# Side-chain swaps in a nanobody against a RelE/ParE family toxin

The target, a bacterial type II toxin-antitoxin system toxin of the RelE/ParE family: MIKIIYTKQSLKHLQQIKEFISKNNPQNANNFLLKIKQQIELLVEFPQIGKVNLTMNHENIRDYVVQGYKIIYKINDNNILIIAVYKNTNFDESILSKYK

The starting nanobody: QVQLQESGGGLVAAGGSLRLSCAASGNVSSILATGWYRQAPGKERELVASIFSYGRTLYADSVKGRFTISRDNAKNTVYLAMASLKPEDTAVYYCAAFLRRNTLSFFTVPSVQKYWGQGTQVTVSS

The site centred on a target helix carrying Lys37, Gln38, Glu41, Leu42 and Glu45, and the following loop with Phe46 and Ile49. The binder's CDR3 lay along the helix, while CDR2 and nearby framework residues covered the loop and reached target Tyr64. Numbering is sequential along each chain, not an antibody scheme, and all swaps are in the binder. Every structure and binding outcome here was computed by a prediction model, not measured.

## 1. Phe52Val and Lys114Glu

All told, the Phe52Val, Lys114Glu variant was predicted to bind more weakly than the start. In CDR2, Phe52 had covered target Leu42, Phe46 and Ile49, but the smaller valine reached only Ile49. In CDR3, Lys114 had formed a salt bridge with target Glu45, which a like-charged glutamate could not keep. Either loss could have mattered.

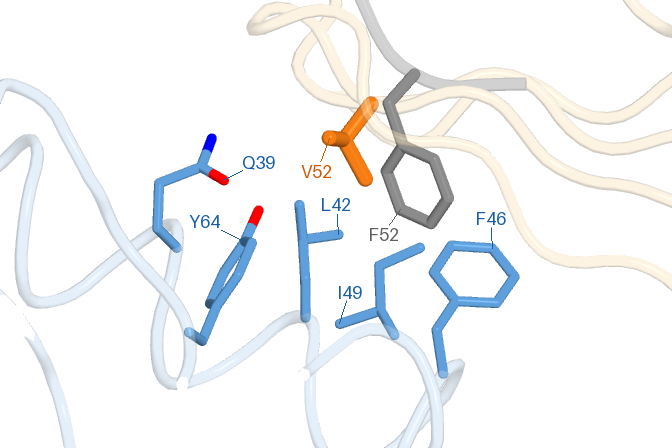
Phe52Val beside target Leu42, Phe46 and Ile49, with the old side chain gray, the new one orange and target residues blue. These views use one predicted model apiece and draw its polar contacts as dashes; only those that persist from model to model count as bonds in the text.

## 2. Leu32Thr, Phe52Leu and Arg101Trp

Carrying Leu32Thr, Phe52Leu and Arg101Trp, the binder fell far short of the running best in predicted binding. The model could not place it reliably, so the new contacts are unknown. The swaps removed the Phe52 ring, shortened a CDR1 residue that grazed target Leu42, and added bulk where Arg101's backbone had hydrogen-bonded to target Gln38.

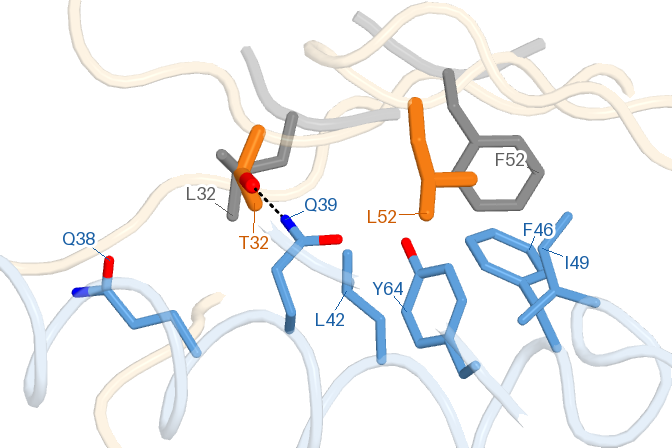
Phe52Leu and Leu32Thr near target Gln38, Leu42, Phe46 and Ile49.

## 3. Leu32Lys, Phe98Ile and Pro110Glu

The swaps were Leu32Lys, Phe98Ile and Pro110Glu, and the predicted hold on the target was much looser. No dependable complex emerged. Leu32 and Pro110 had been peripheral, whereas Phe98 in CDR3 had rested against target Leu42, Glu45 and Phe46. Losing that broad ring is a plausible cause, though two charges arrived with it.

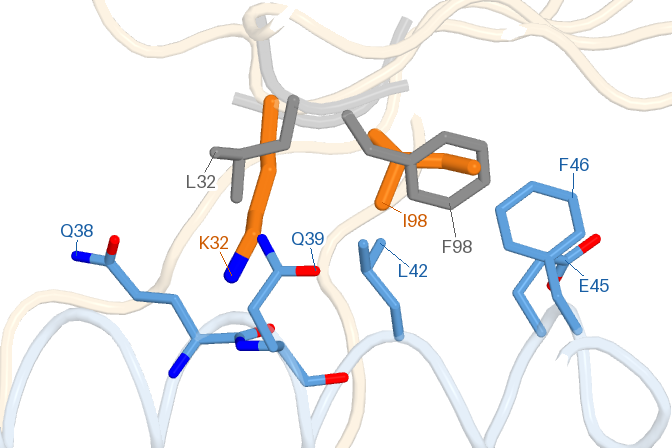
Phe98Ile and Leu32Lys near target Leu42, Glu45 and Phe46.

## 4. Ser105Asp and Ser111Asn

With Ser105Asp and Ser111Asn, the modelled complex seemed more loosely bound. Asp105 kept the backbone hydrogen bond to target Lys37. Asn111 kept serine's hydrogen bonds to target Glu41 and added contact with Leu34. The contacts at these CDR3 positions do not explain the drop.

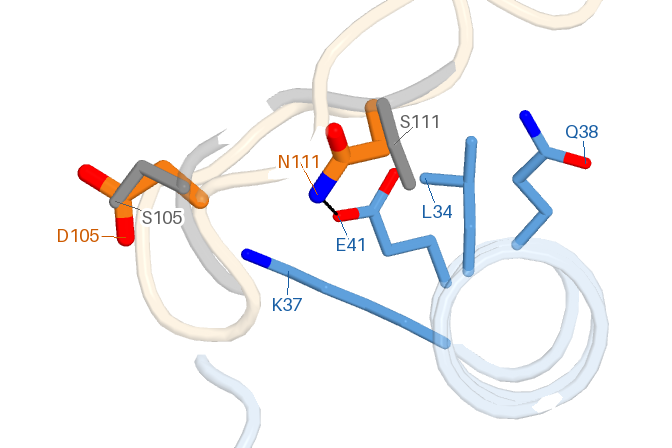
Ser111Asn and Ser105Asp beside target Leu34, Lys37 and Glu41.

## 5. Ser105Asn, Phe107Ile and Ser111Leu

Together, Ser105Asn, Phe107Ile and Ser111Leu were expected to leave the complex about as strong as before. Position 105 lost its bond to target Lys37, and position 107 left target Tyr6 and Leu11. Leu111 gave up the side-chain hydrogen bond to target Glu41 but lay against Leu34, Lys37, Gln38 and Glu41. That wider packing may have offset the losses. The start remained the running best.

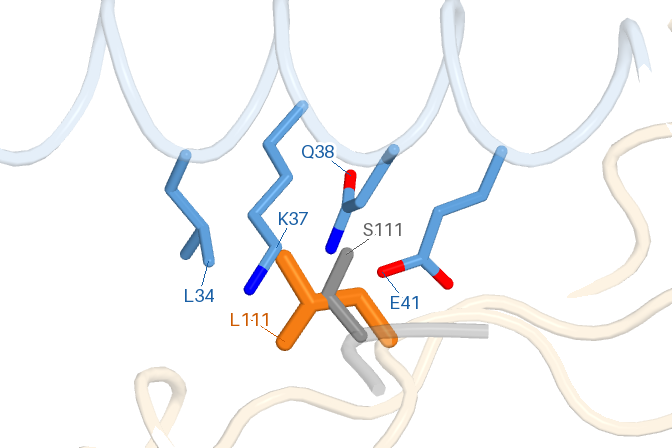
Ser111Leu against target Leu34, Lys37, Gln38 and Glu41.

## 6. Tyr54Phe and Ser111Thr

For Tyr54Phe with Ser111Thr, predicted binding was higher. Phe54 in CDR2 lost the hydrogen bond to target Tyr64 but stayed against that ring and also reached Ile49. Thr111 kept the bonds to target Glu41, added packing on Leu34 and Gln38, and gained a backbone bond to Gln38. Threonine offers a hydroxyl plus a methyl group, which probably suits this partly polar, partly greasy stretch. The credit cannot be divided, and both swaps were carried forward.

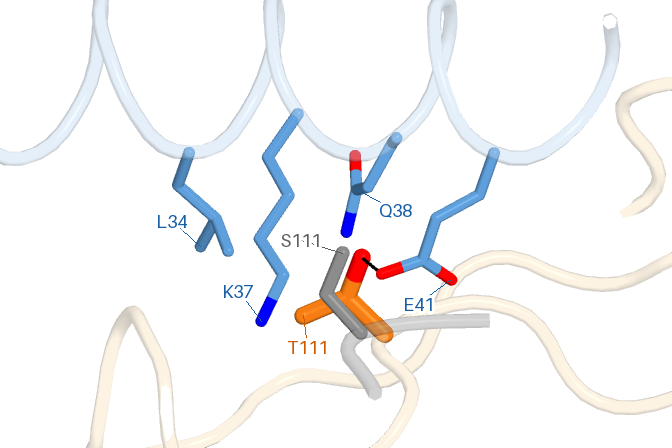
Ser111Thr against target Leu34, Lys37, Gln38 and Glu41.

## 7. Phe54Tyr, Phe98Lys and Lys114Arg

Overall, the Phe54Tyr, Phe98Lys, Lys114Arg variant was predicted to bind far more weakly. Its placement was uncertain. Tyr54 had been tolerated in the start, and arginine could in principle still pair with target Glu45. Suspicion therefore falls mostly on Lys98, a charge replacing the ring that had covered target Leu42 and Phe46.

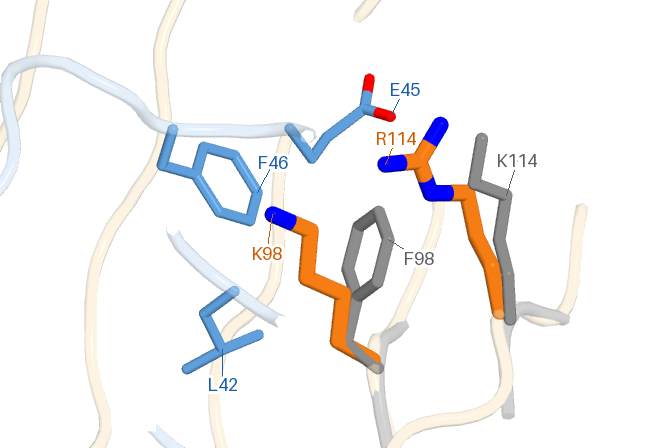
Phe98Lys and Lys114Arg laid onto the earlier design's pose, near target Leu42, Glu45 and Phe46.

## 8. Arg100Lys, Leu104Ser and Thr108Asp

The binder carrying Arg100Lys, Leu104Ser and Thr108Asp roughly matched the running best in predicted binding. Either basic residue at 100 only brushed target Gln38, position 104 had no lasting contact before or after, and Asp108 lost a faint touch on target Lys37. Little changed at the interface, and the swaps were not kept.

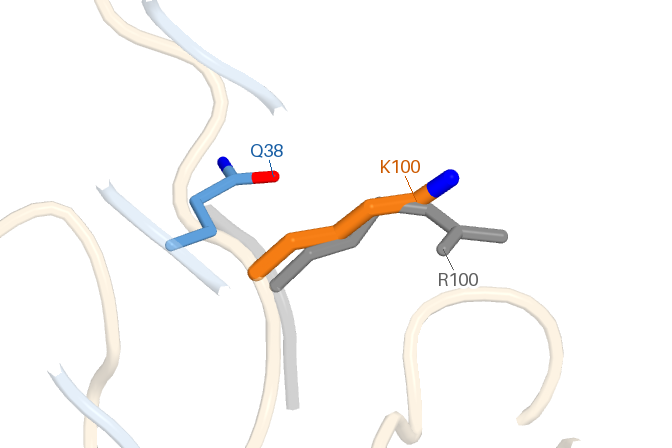
Arg100Lys beside target Gln38.

## 9. Phe52Leu, Phe54Tyr and Thr111Lys

Phe52Leu, Phe54Tyr and Thr111Lys loosened the predicted hold on the target. Leu52 still covered target Phe46 and Ile49 and also met Leu42. Tyr54, however, moved from target Ile49 and Tyr64 toward Gln39, Val66 and Gln67. Lys111 lost threonine's packing and hydrogen bonds and hardly reached target Glu41, so an opposite charge nearby did not guarantee a salt bridge.

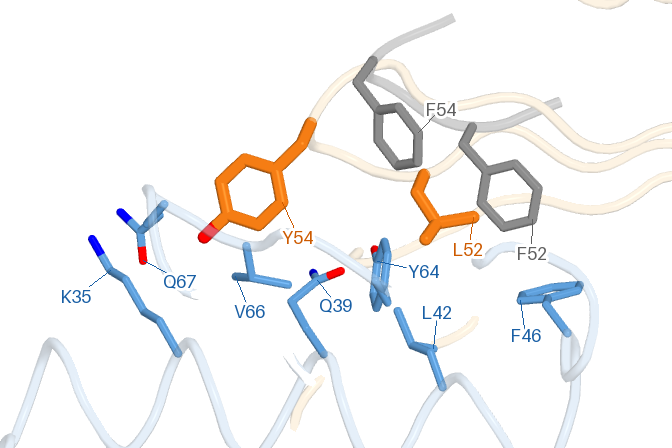
Phe52Leu and Phe54Tyr among target Gln39, Leu42, Phe46, Tyr64, Val66 and Gln67.

## 10. Ala33Glu, Ser50Gln and Leu58Glu

With Ala33Glu, Ser50Gln and Leu58Glu, the complex seemed far more loosely bound in the prediction. No trustworthy arrangement was found. The small Ala33 and Ser50 had sat against target Phe46, and Leu58 against Ile49. Longer polar or charged side chains probably crowded this hydrophobic patch and were costly to bury.

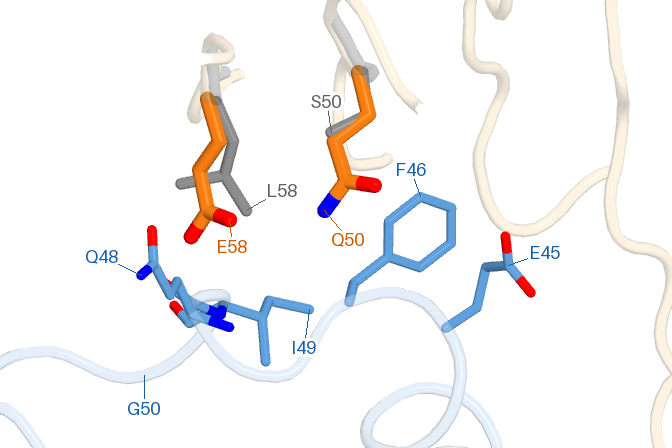
Leu58Glu and Ser50Gln laid onto the earlier design's pose, near target Phe46, Gln48 and Ile49.

## 11. Arg100Lys, Phe107Tyr and Pro110Asn

The combination of Arg100Lys, Phe107Tyr and Pro110Asn was expected to strengthen the complex. Lys100 now packed against target Gln38, and the backbone of binder Thr108 gained a hydrogen bond to target Lys37. Tyr107 and Asn110 remained marginal contacts. Arg100Lys had already appeared in the neutral variant 8, so the gain may reflect CDR3 settling differently as a whole. All three swaps were carried forward.

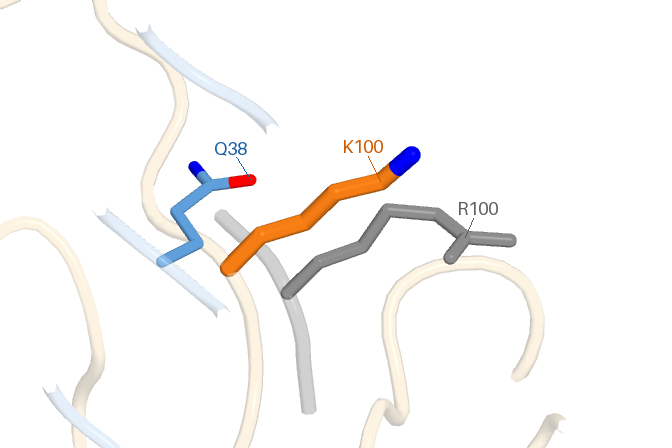
Arg100Lys next to target Gln38.

## 12. Leu32Tyr, Ala33Val and Arg101Pro

For Leu32Tyr, Ala33Val and Arg101Pro, predicted binding was much lower. The model settled on no clear docking, although the old residues had only skimmed target Gln38, Gln39, Leu42 and Phe46. Extra CDR1 bulk may not have fitted, or proline may have distorted CDR3. Light contact did not mean these positions were free to change.

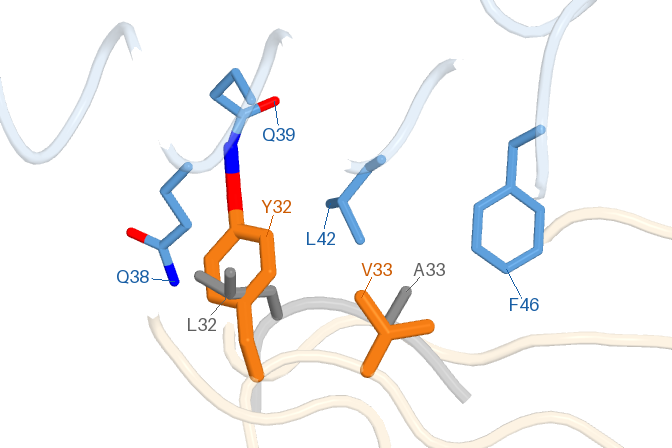
Leu32Tyr and Ala33Val near target Gln38, Gln39, Leu42 and Phe46.

## 13. Phe106Leu, Thr111Gly and Lys114Tyr

On balance, the Phe106Leu, Thr111Gly, Lys114Tyr variant was predicted to bind far more weakly. Leu106 preserved the contacts with target Leu33 and Lys37. Gly111 kept only a backbone bond to target Glu41, binder Val112 lost its own bond to that residue, and Tyr114 dropped the salt bridge to target Glu45. Loosening the grip on both glutamates probably did the damage.

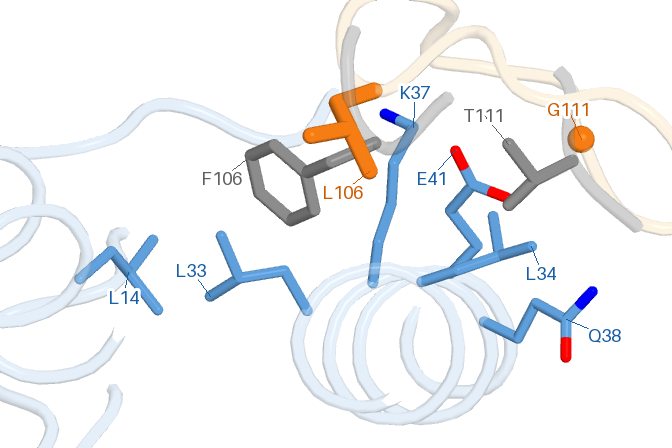
Phe106Leu and Thr111Gly beside target Leu33, Leu34, Lys37 and Glu41.

## 14. Leu99Ala, Leu104Ser and Thr108Asp

Carrying Leu99Ala, Leu104Ser and Thr108Asp, the binder outperformed the running best in predicted binding. Ser104 hydrogen-bonded to target Gln38, where leucine had made no stable contact. Asp108 kept the backbone bond to target Lys37, and position 99 stayed off the target. In variant 8, Ser104 and Asp108 had brought neither the Gln38 bond nor a gain, so Ala99 or the changes at 107 and 110 may have helped position the loop. This became the running best.

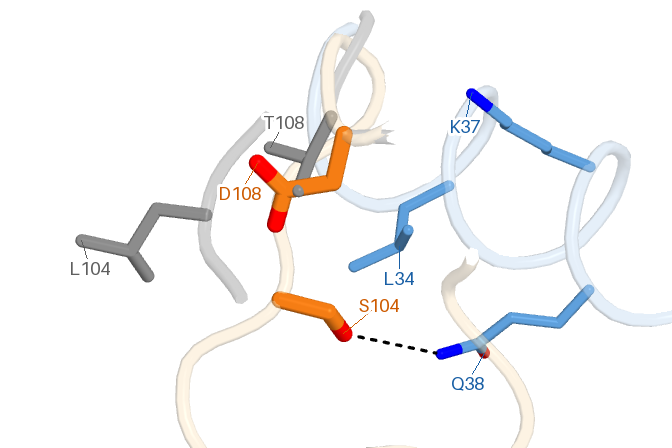
Thr108Asp and Leu104Ser beside target Leu34, Lys37 and Gln38.

## 15. Leu32Tyr, Phe52Met and Phe54Tyr

Here the swaps were Leu32Tyr, Phe52Met and Phe54Tyr, and the computed hold was much looser. Met52 retained contact with target Phe46 and Ile49, but Tyr54 again left Ile49 and Tyr64. Tyr32 traded packing on target Leu42 for a hydrogen bond to Gln38, while binder Ser104 lost its bond to that glutamine. The new polar contact apparently could not repay what was given up.

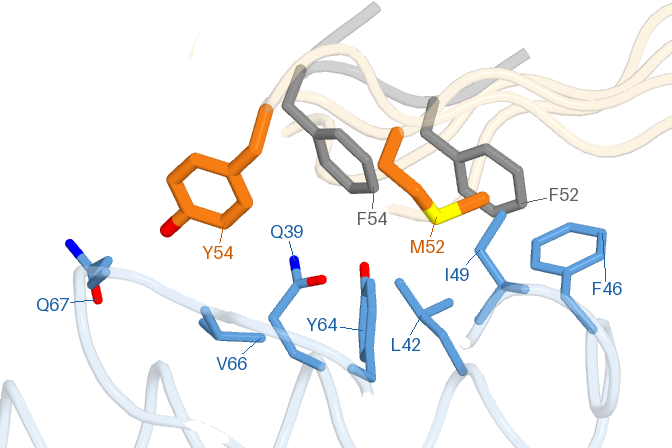
Phe52Met and Phe54Tyr near target Phe46, Ile49, Tyr64 and Val66.

## 16. Leu32Ile, Val109Thr and Thr111Ser

With Leu32Ile, Val109Thr and Thr111Ser, the predicted complex seemed less tightly bound. Ile32 still met target Leu42, and position 109 stayed peripheral. Ser111 kept the bonds to target Glu41 but no longer reached Leu34, and binder Ser104 lost its bond to target Gln38. This fits a useful role for threonine's methyl group without isolating it.

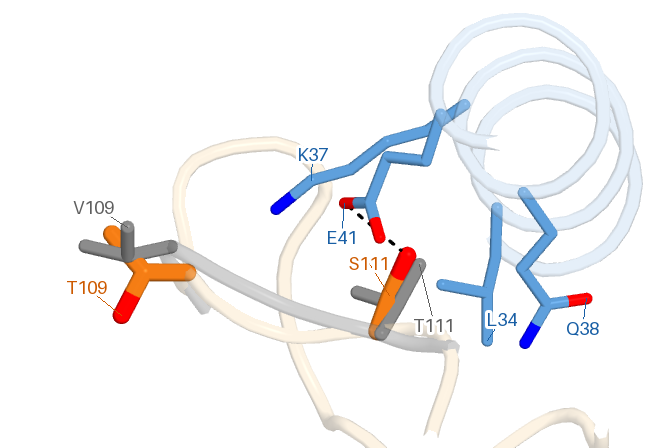
Thr111Ser and Val109Thr beside target Leu34, Lys37, Gln38 and Glu41.

## 17. Ser50Arg, Phe98Leu and Thr111Val

Ser50Arg, Phe98Leu and Thr111Val were expected to weaken the complex greatly. The binder could not be positioned with confidence. Arg50 put a long charged side chain where serine had met target Phe46, Leu98 removed the central ring, and Val111 lacked the hydroxyl that bonded to target Glu41. Leucine at 111 had been tolerated in variant 5, so the first two are likelier causes.

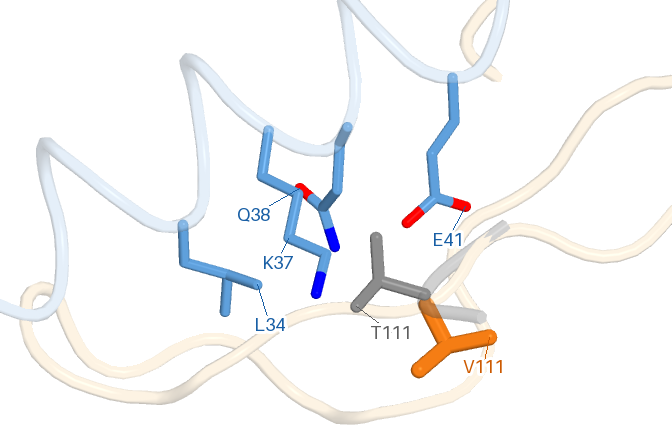
Thr111Val laid onto the earlier design's pose, beside target Leu34, Lys37, Gln38 and Glu41.

## The overall best and what this target wants

Variant 14 was the overall best, with a confidently modelled interface and predicted binding far above the start. It accumulated Tyr54Phe, Leu99Ala, Arg100Lys, Leu104Ser, Phe107Tyr, Thr108Asp, Pro110Asn and Ser111Thr.

Its sequence: QVQLQESGGGLVAAGGSLRLSCAASGNVSSILATGWYRQAPGKERELVASIFSFGRTLYADSVKGRFTISRDNAKNTVYLAMASLKPEDTAVYYCAAFAKRNTSSFYDVNTVQKYWGQGTQVTVSS

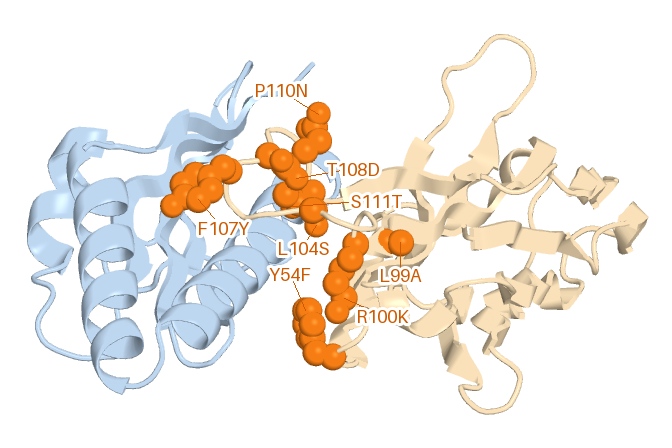
The whole final complex, with the target pale blue, the binder pale orange and side chains that differ from the start as orange spheres.

Swaps always came in groups, so each preference is an inference. Over target Leu42, Phe46, Ile49 and Tyr64, the predictions favored a hydrophobic cover: phenylalanine at binder positions 52, 54 and 98, leucine at 32 and 58, and small residues at 33 and 50.

Along the helix, they favored binder Lys114 and Tyr37 meeting target Glu45, and Thr111 combining packing with hydrogen bonds to target Glu41, supported by Val112. The backbones of binder Phe106 and Asp108 held target Lys37, while binder Lys100 and Ser104 met target Gln38.

The predictions argued against replacing Phe98, putting bulk or charge beside target Phe46 and Ile49, giving up the salt bridge to target Glu45, and using glycine or lysine at binder position 111. The CDR3 stretch from 104 to 110 tolerated the most variation, with benefits that appeared to depend on the rest of the loop.